The target is small ribosomal subunit protein bS20 from Actinomycetes: MANIKSQIKRNLTNEKRRLRNKAVKSELKTHVRRFRDAVDAGDVERAGETLRIASRKLDKAVSKGVIHANQAANKKSALARTHANLAAS

The starting design is a 93-residue minibinder: DELLEEYESGKIPSKELREFEKEVAKRAKKSKYYKELMKLSKSYEERDKNIDKVLNLIEEIVVDLVTDKEQLRLYLFIIIDLVPYEIEKRKEQ

Co-folded model of the target and the binder:
């Protein structure tokens, strides 16, 4: 008798805090994606700007306790390497 | 649920996942709740002030779109991520 929509709503109520944290993290994901788009377009200058923004957002997320410092350091390192490779080509 | 695991990995998405994301975004934008969602999410500050209402609107969109309970989380995560994407897109205009 309970339909899929009712089941979905009950599940979401139970996960509200987790979804809120996910929404905060989604900003980080978007800034990383914009960096990747600039790299894919070969736009070194825009890639540099988006890298700086993503790095600031990663640092802020660590201070908020949303991600661990190791996660932020690993991501920043990977993004910096990608940018350096683009700039050298 | 292999697509969900791929989505959460943060790796470069496969063609299958990219097409699924595009289809979900396309269907979400047709929802009657989409305009209000974007109105409450004009900026990160606005989205955060309205976060409970924003999540409720996302829930309503997902409820309308999902036909398979096993894909619920994937739909949710894609639409949650759509909001920041649209915020940044509007800044470029």
């Amino acid at each position: 008798m309970a339909n899929i929509k009712s089941q979905i709503k009950r599940n979401l109520t139970n996960e509200k805090r987790r979804l809120r944290n996910k929404a905060v993290k989604s900003e980080l994901k978007t800034h990383v994606r914009r960096f990747r788009d600039a790299v894919d377009a070969g736009d070194v200058e825009r890639a540099g700007e988006t890298l700086r923004i993503a790095s600031r957002k990663l640092d802020k997320a660590v201070s908020k306790g949303v991600i661990h410092a190791n996660q932020a350091a690993n991501k920043k390192s990977a993004l910096a390497r990608t940018h350096a490779n683009l700039a050298a080509s | 649920d292999e697509l969900l695991e791929e989505y959460e990995s943060g790796k470069i998405p496969s063609k299958e996942l990219r097409e699924f994301e595009k289809e979900v975004a396309k269907r979400a934008k047709k929802s009657k709740y989409y305009k209000e969602l974007m109105k409450l999410s004009k900026s990160y500050e606005e989205r955060d002030k309205n976060i409970d209402k924003v999540l409720n609107l996302i829930e309503e969109i997902v409820v309308d779109l999902v036909t398979d309970k096993e894909q619920l989380r994937l739909y949710l995560f894609i639409i949650i991520d759509l909001v920041p994407y649209e915020i940044e897109k509007r800044k470029e205009q």

The site is a helical stretch of the target, running roughly from I4 to R34, where many lysines and arginines lie among nonpolar residues such as I8, L12, L19 and A23. The binder meets it mainly with its fourth and fifth helices and the loop between them. However believable they look, all the structures and binding effects described here are computed, not measured.

Q: What happens when the starting design takes R47Y and E59I in helix 4, together with K69I in the loop?

A: Predicted binding is much stronger. The binder's E59 rested only on target L12, whereas I59 lies against K9, L12, K16 and L19. The other swaps give up contacts. Binder R47 hydrogen-bonded to the backbone of target A23, while Y47 just grazes A23 and E27. Binder K69 met target I4 and hydrogen-bonded to Q7, while I69 only brushes I8.

Isoleucine at 59 plausibly suits a patch made of leucines and the hydrocarbon stems of lysines, but the swaps arrive together, so none can take the credit alone. This candidate becomes the parent sequence, the best design so far and the one on which new swaps are made.

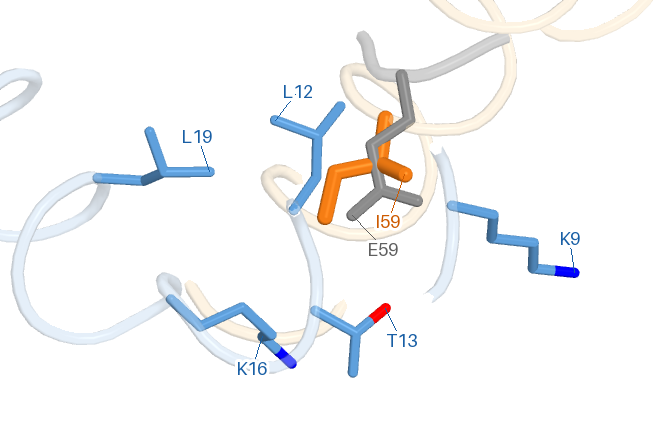
E59I is shown with the old side chain in gray, the new one in orange, and target K9, L12, T13, K16 and L19 in blue. Throughout, dashed lines are the polar contacts of just the one model drawn; only those that persist from model to model count as bonds in the text.

Q: How does Q71K, in the binder's loop, compare with the parent sequence?

A: It comes out ahead in the prediction. Neither glutamine nor lysine keeps a steady contact with the target here, so the contacts do not explain the gain. Q71K is carried forward.

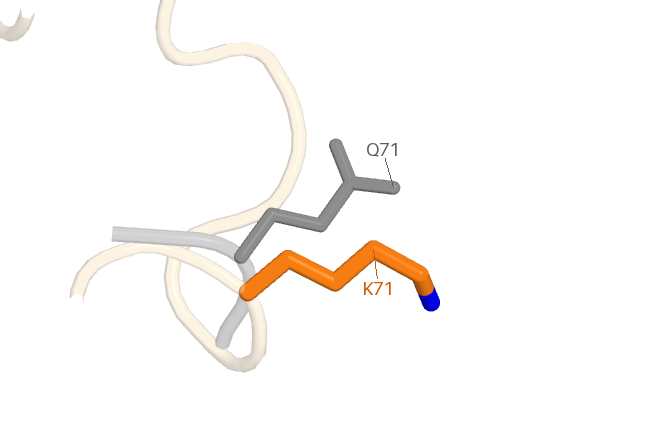
Q71K is shown, with no target residue near enough to draw.

Q: What does P84A do in helix 5?

A: It makes predicted binding much weaker. The binder's proline sat against target T30, and alanine only skims S26 and T30. Elsewhere, binder D81 gains a salt bridge to target K22, while binder D52 and I59 lose touch with target K16. Alanine usually suits a helix better, but here the proline ring may supply a fit or a local backbone shape that the interface needs. P84 stays.

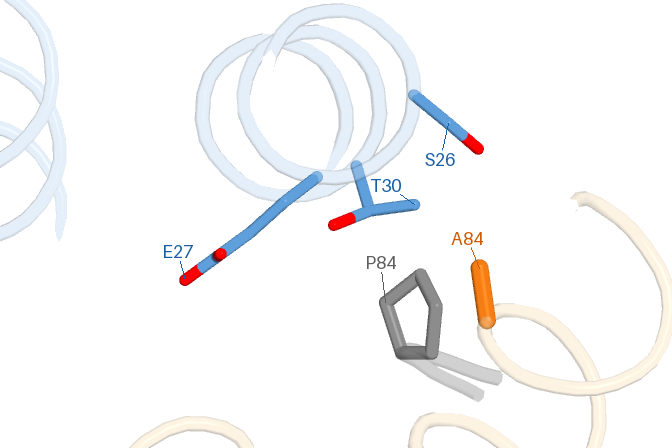
P84A appears beside target S26, E27 and T30.

Q: Suppose Y47L and L55V in helix 4 are combined with E88I in helix 5. What follows?

A: The candidate falls far behind in the prediction, with no reliable placement on the target. In the parent sequence, Y47 lightly touches target A23 and E27, L55 lies on target L19 and R20, and E88 rests on target T30 and forms a salt bridge with R34. Isoleucine cannot make that bridge, and valine has less reach than leucine. Either could matter, but the effects cannot be separated. None of the swaps is kept.

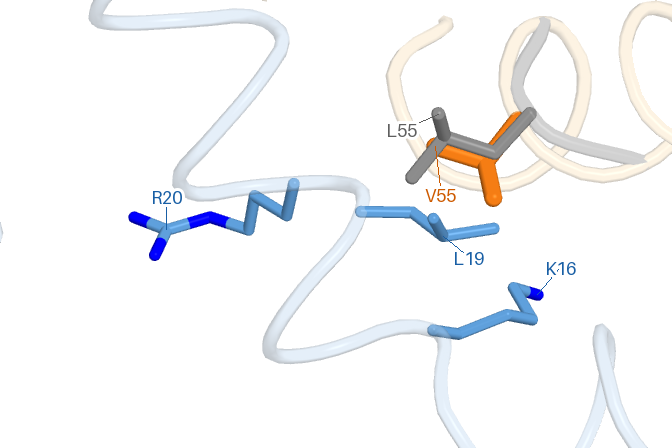
L55V is shown near target K16, L19 and R20, with the variant laid onto the earlier design's pose.

Q: And L76F, D81H and E88Y, all in helix 5?

A: Predicted binding is much weaker, and the arrangement is too uncertain for new contacts to be read. Before the swaps, binder L76 touched target L19, binder D81 hydrogen-bonded to target S26, and binder E88 paired with target R34. Removing acids that face a basic surface may hurt, as may crowding it with rings, though no single swap can be blamed. The parent sequence stands.

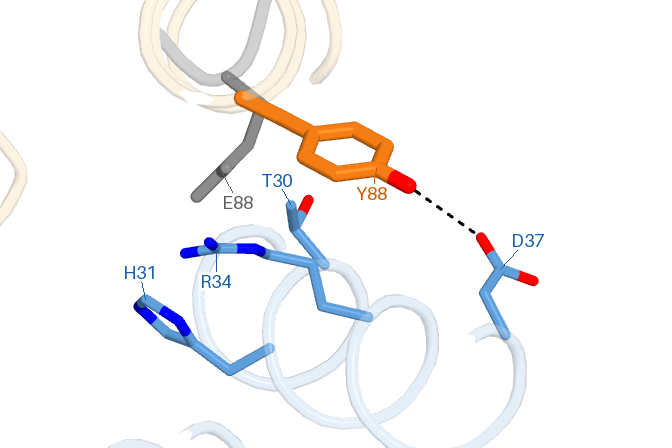
E88Y is drawn with target T30, H31, R34 and D37.

Q: How does E60F fare in helix 4?

A: It comes out behind in the prediction. The binder's glutamate both lay along target K9 and formed a salt bridge with it. Phenylalanine still lies along the lysine but cannot pair with its charge, which probably accounts for the loss. Added packing by binder Y47 and P84 does not compensate, and E60 is retained.

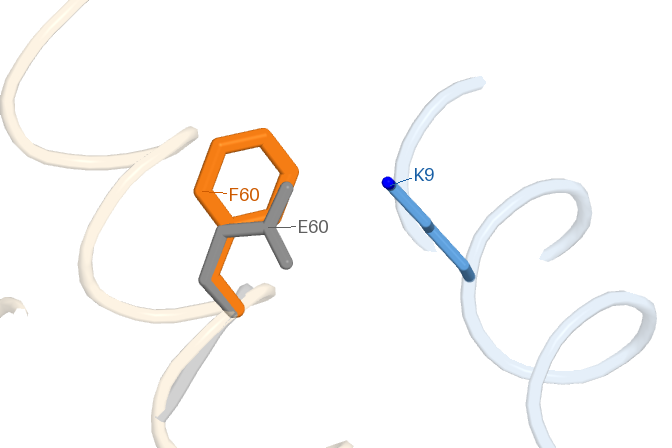
E60F is shown next to target K9.

Q: What about D48W, earlier in the same helix?

A: Predicted binding is about the same. Binder D48 formed salt bridges with target K57 and K64, but also sat near the like charge of target E27. Tryptophan instead leans on target A23 and V24 and hydrogen-bonds to E27. The lost charge pairs seem to be offset by new packing and relief from repulsion. The swap is not adopted.

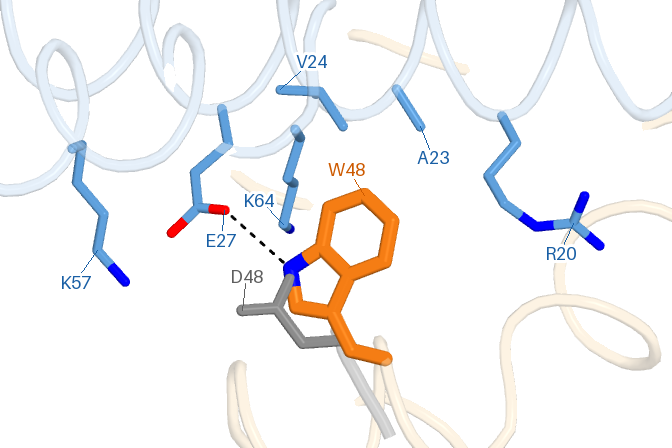
D48W appears among target R20, A23, V24, E27, K57 and K64.

Q: Where does L76A, in helix 5, leave the design?

A: Ahead in the prediction. Alanine still touches target L19, as leucine did. Around it, binder L55, V62 and V66 gain packing against target K16, L12 and I8 respectively, although binder I59, E60 and V63 each give up some contact. A smaller side chain may let the neighbouring surface settle against the target. That reading also fits the earlier candidate containing the bulkier L76F, though other swaps were present there. L76A joins the parent sequence.

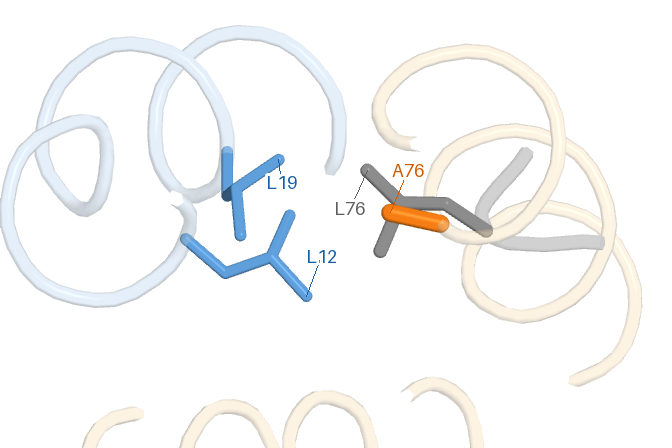
L76A is shown with target L12 and L19.

Q: What is the effect of V62I in helix 4?

A: The prediction hardly moves. Both side chains rest on target L12, so the extra carbon finds no new partner, while binder I59, F77 and P84 shed some packing. The parent sequence keeps valine.

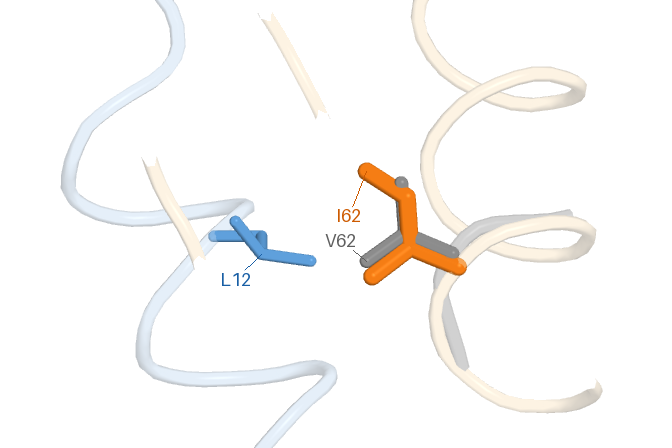
V62I is drawn beside target L12.

Q: How does the candidate with F77Y, in helix 5, compare?

A: It is roughly level in predicted binding. The binder's phenylalanine lay across target R18, L19 and K22, and tyrosine holds on to L19 and K22. The shared ring appears to do the work, with no hydrogen bond seen from the added hydroxyl. F77 remains.

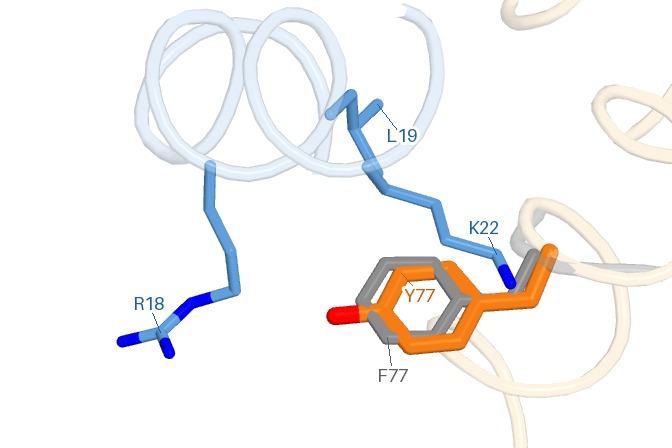
F77Y appears with target R18, L19 and K22.

Q: What comes of R73Y, one turn earlier in that helix?

A: Predicted binding is essentially unchanged. Binder R73 formed a salt bridge with target E15 while lying against the like-charged R18. Tyrosine hydrogen-bonds to target N11 and spreads over L12, E15, R18 and L19. As at binder position 48, a mix of attraction and repulsion seems to be traded for packing of similar worth, so a broader footprint need not mean a better design. The swap is left out.

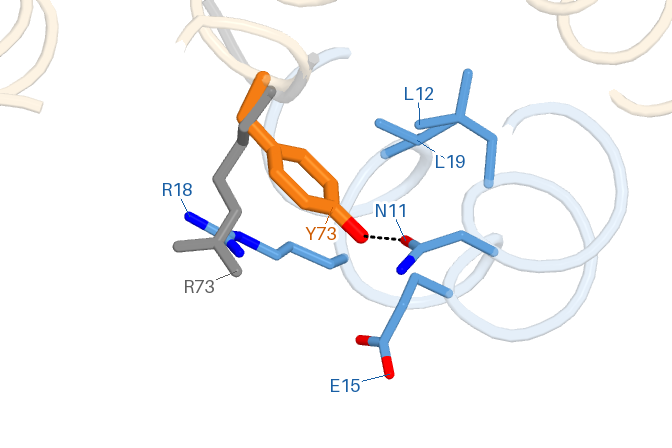
R73Y is shown among target N11, L12, E15, R18 and L19.

Q: What if L55V in helix 4 comes with I80Q and K91L in helix 5?

A: Predicted binding is much weaker, and no dependable bound arrangement emerges. In the parent sequence, L55 covers target K16, L19 and R20, and I80 covers target L19, K22 and A23. Shortening one and making the other polar could undo the packing around L19, outweighing any benefit from removing binder K91's charge near target R34. The individual effects are unresolved, and the candidate is set aside.

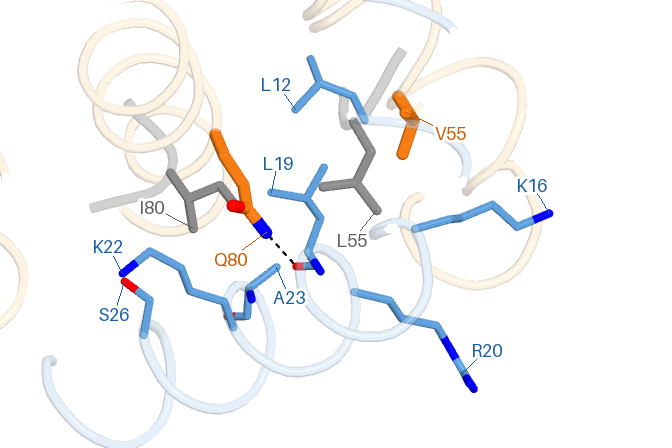
I80Q and L55V are drawn with target L12, K16, L19, R20, K22, A23 and S26.

Q: How does P84K play out in helix 5?

A: It lands far behind in the prediction. The binder's proline now rests on target S26 and T30, and lysine keeps only S26. Both a small replacement and a long, charged one have loosened the contact with T30, which suggests that proline's particular shape matters. The parent sequence is unchanged.

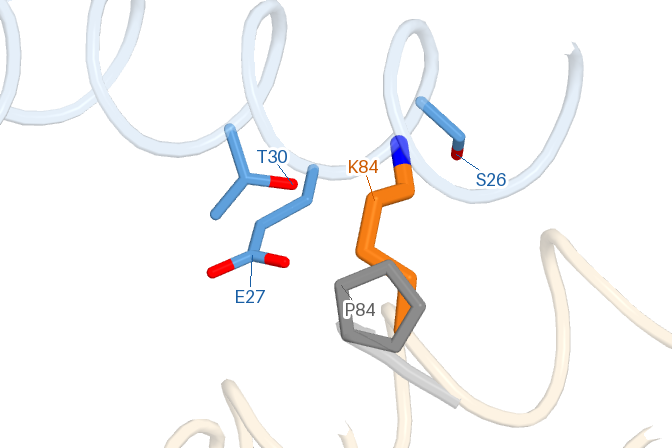
P84K is shown near target S26, E27 and T30.

Q: What does V62G do in helix 4?

A: Predicted binding becomes much weaker. The binder's valine touched target L12, whereas glycine has no lasting contact. Binder L72 picks up target L12, but binder I59 loses target K9. Since isoleucine is tolerated here, the position probably needs a nonpolar side chain, and glycine may also destabilize the helix. V62 stays.

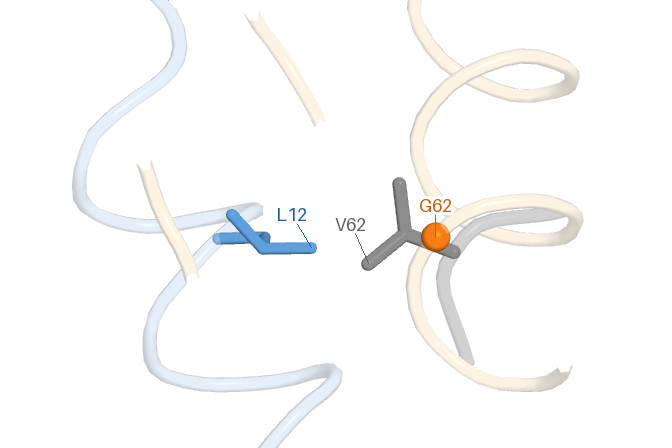
V62G appears next to target L12.

Q: And I80E, in helix 5?

A: This candidate comes out far behind in the prediction and cannot be placed on the target with confidence. Binder I80 sat against target L19, K22 and A23. Glutamate might seem a good partner for the lysine, but it would probably bury a charge in a largely nonpolar patch. This single swap also makes I80Q a plausible contributor to the earlier combined loss. Isoleucine is retained.

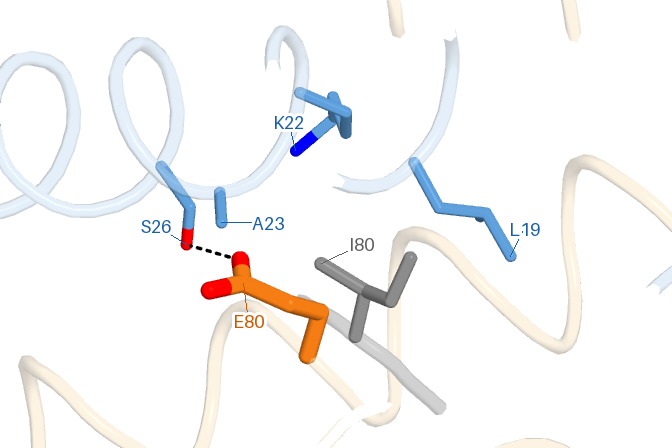
I80E is drawn with target L19, K22, A23 and S26.

Q: What happens with D52Y in helix 4?

A: Predicted binding is much weaker. The binder's aspartate formed a salt bridge with target R20, and tyrosine finds no steady partner. The binder also shifts on the target, and its L55 loses target K16. The charge pair may therefore help hold the helices in register. D52 is kept.

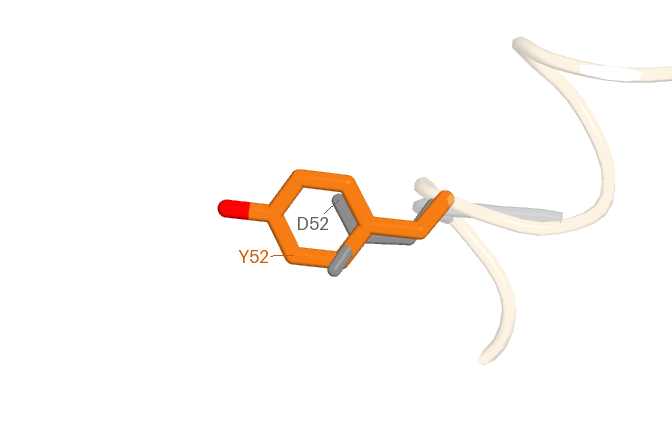
D52Y is shown with the old binder laid onto the new pose and no target residue near enough to draw.

Q: How does L55I fare, one turn along?

A: It about ties with the parent sequence in the prediction. Isoleucine keeps leucine's contacts with target L19 and R20 and lets go of K16, which binder I59 takes up. A nonpolar side chain of the same size apparently serves as well. The swap is not carried forward.

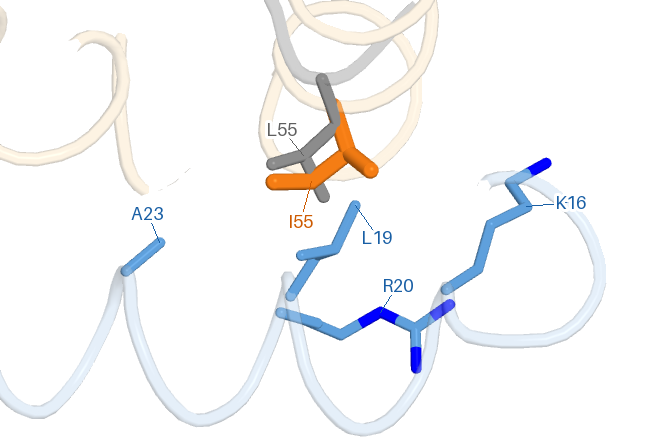
L55I appears beside target K16, L19, R20 and A23.

Q: What is the result of V63I, near the end of helix 4?

A: There is little change in predicted binding. Valine and isoleucine both lie against target K5, I8 and K9, although binder V66 loses its touch on target I8. The larger residue seems to fit without adding anything, and V63 remains.

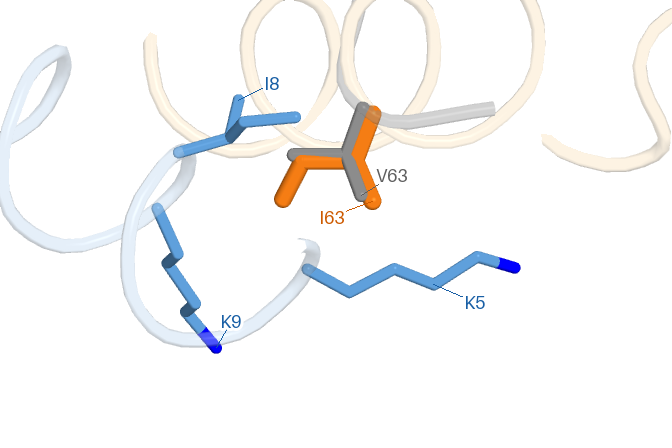
V63I is shown with target K5, I8 and K9.

Q: Where does R73H, in helix 5, come out?

A: About even with the parent sequence in the prediction. Histidine replaces the salt bridge to target E15 with hydrogen bonds to E15 and R18, and still rests on R18. Binder E8 also gains a salt bridge to target K22, as it did with R73Y. Arginine, tyrosine and histidine appear to be comparable ways of meeting this mixed-charge patch. R73 stays.

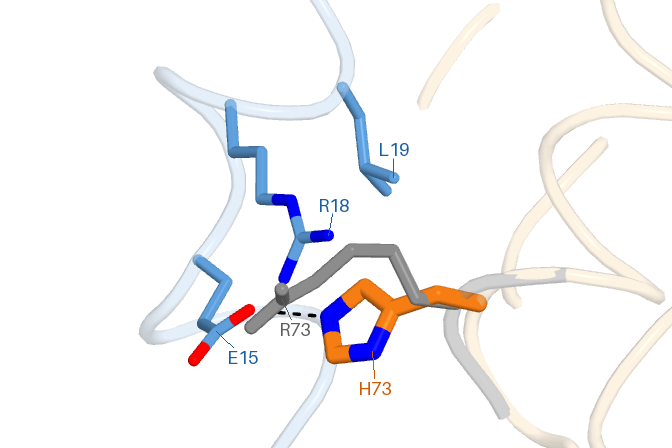
R73H is drawn with target E15, R18 and L19.

The best design overall carries R47Y, E59I, K69I, Q71K and L76A. Its interface is modelled with confidence, and its predicted binding is much stronger than that of the starting design.

Its sequence is: DELLEEYESGKIPSKELREFEKEVAKRAKKSKYYKELMKLSKSYEEYDKNIDKVLNLIIEIVVDLVTDIEKLRLYAFIIIDLVPYEIEKRKEQ

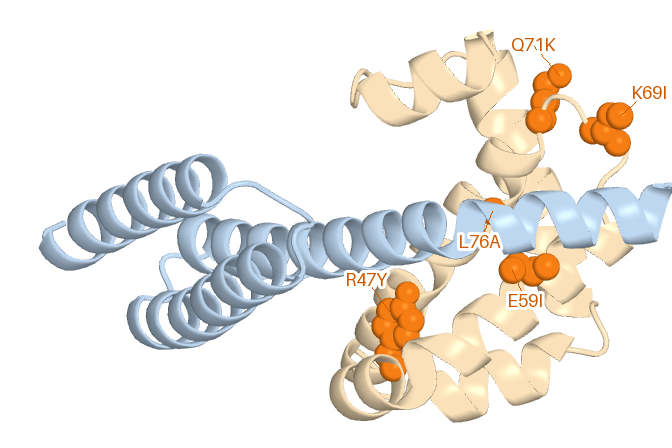
The whole final complex is shown with the target in pale blue, the binder in pale orange, and the side chains that differ from the start as orange spheres.

What, then, does this target want from a binder? The predictions favor a nonpolar strip along helices 4 and 5 that covers target I8, L12, L19 and A23 and the stems of nearby basic residues. On the binder, that means branched nonpolar side chains at 55, 59, 62, 63 and 80, an aromatic ring at 77, a small alanine at 76, and proline at 84 against target S26 and T30. The support for I59 is shared with Y47 and I69, and K71 is favored for reasons the contacts do not reveal.

Beside that strip, the predictions favor acids facing the target's positive charges: binder D52 with target R20, binder E60 with target K9 and, less certainly because it changes only alongside other swaps, binder E88 with target R34. Binder positions 48 and 73, which face charges of both signs, accept quite different side chains. The changes to avoid are putting a charge at 80, stripping the side chain from 62, replacing the proline at 84, and trading the salt bridges at 52 or 60 for aromatic rings.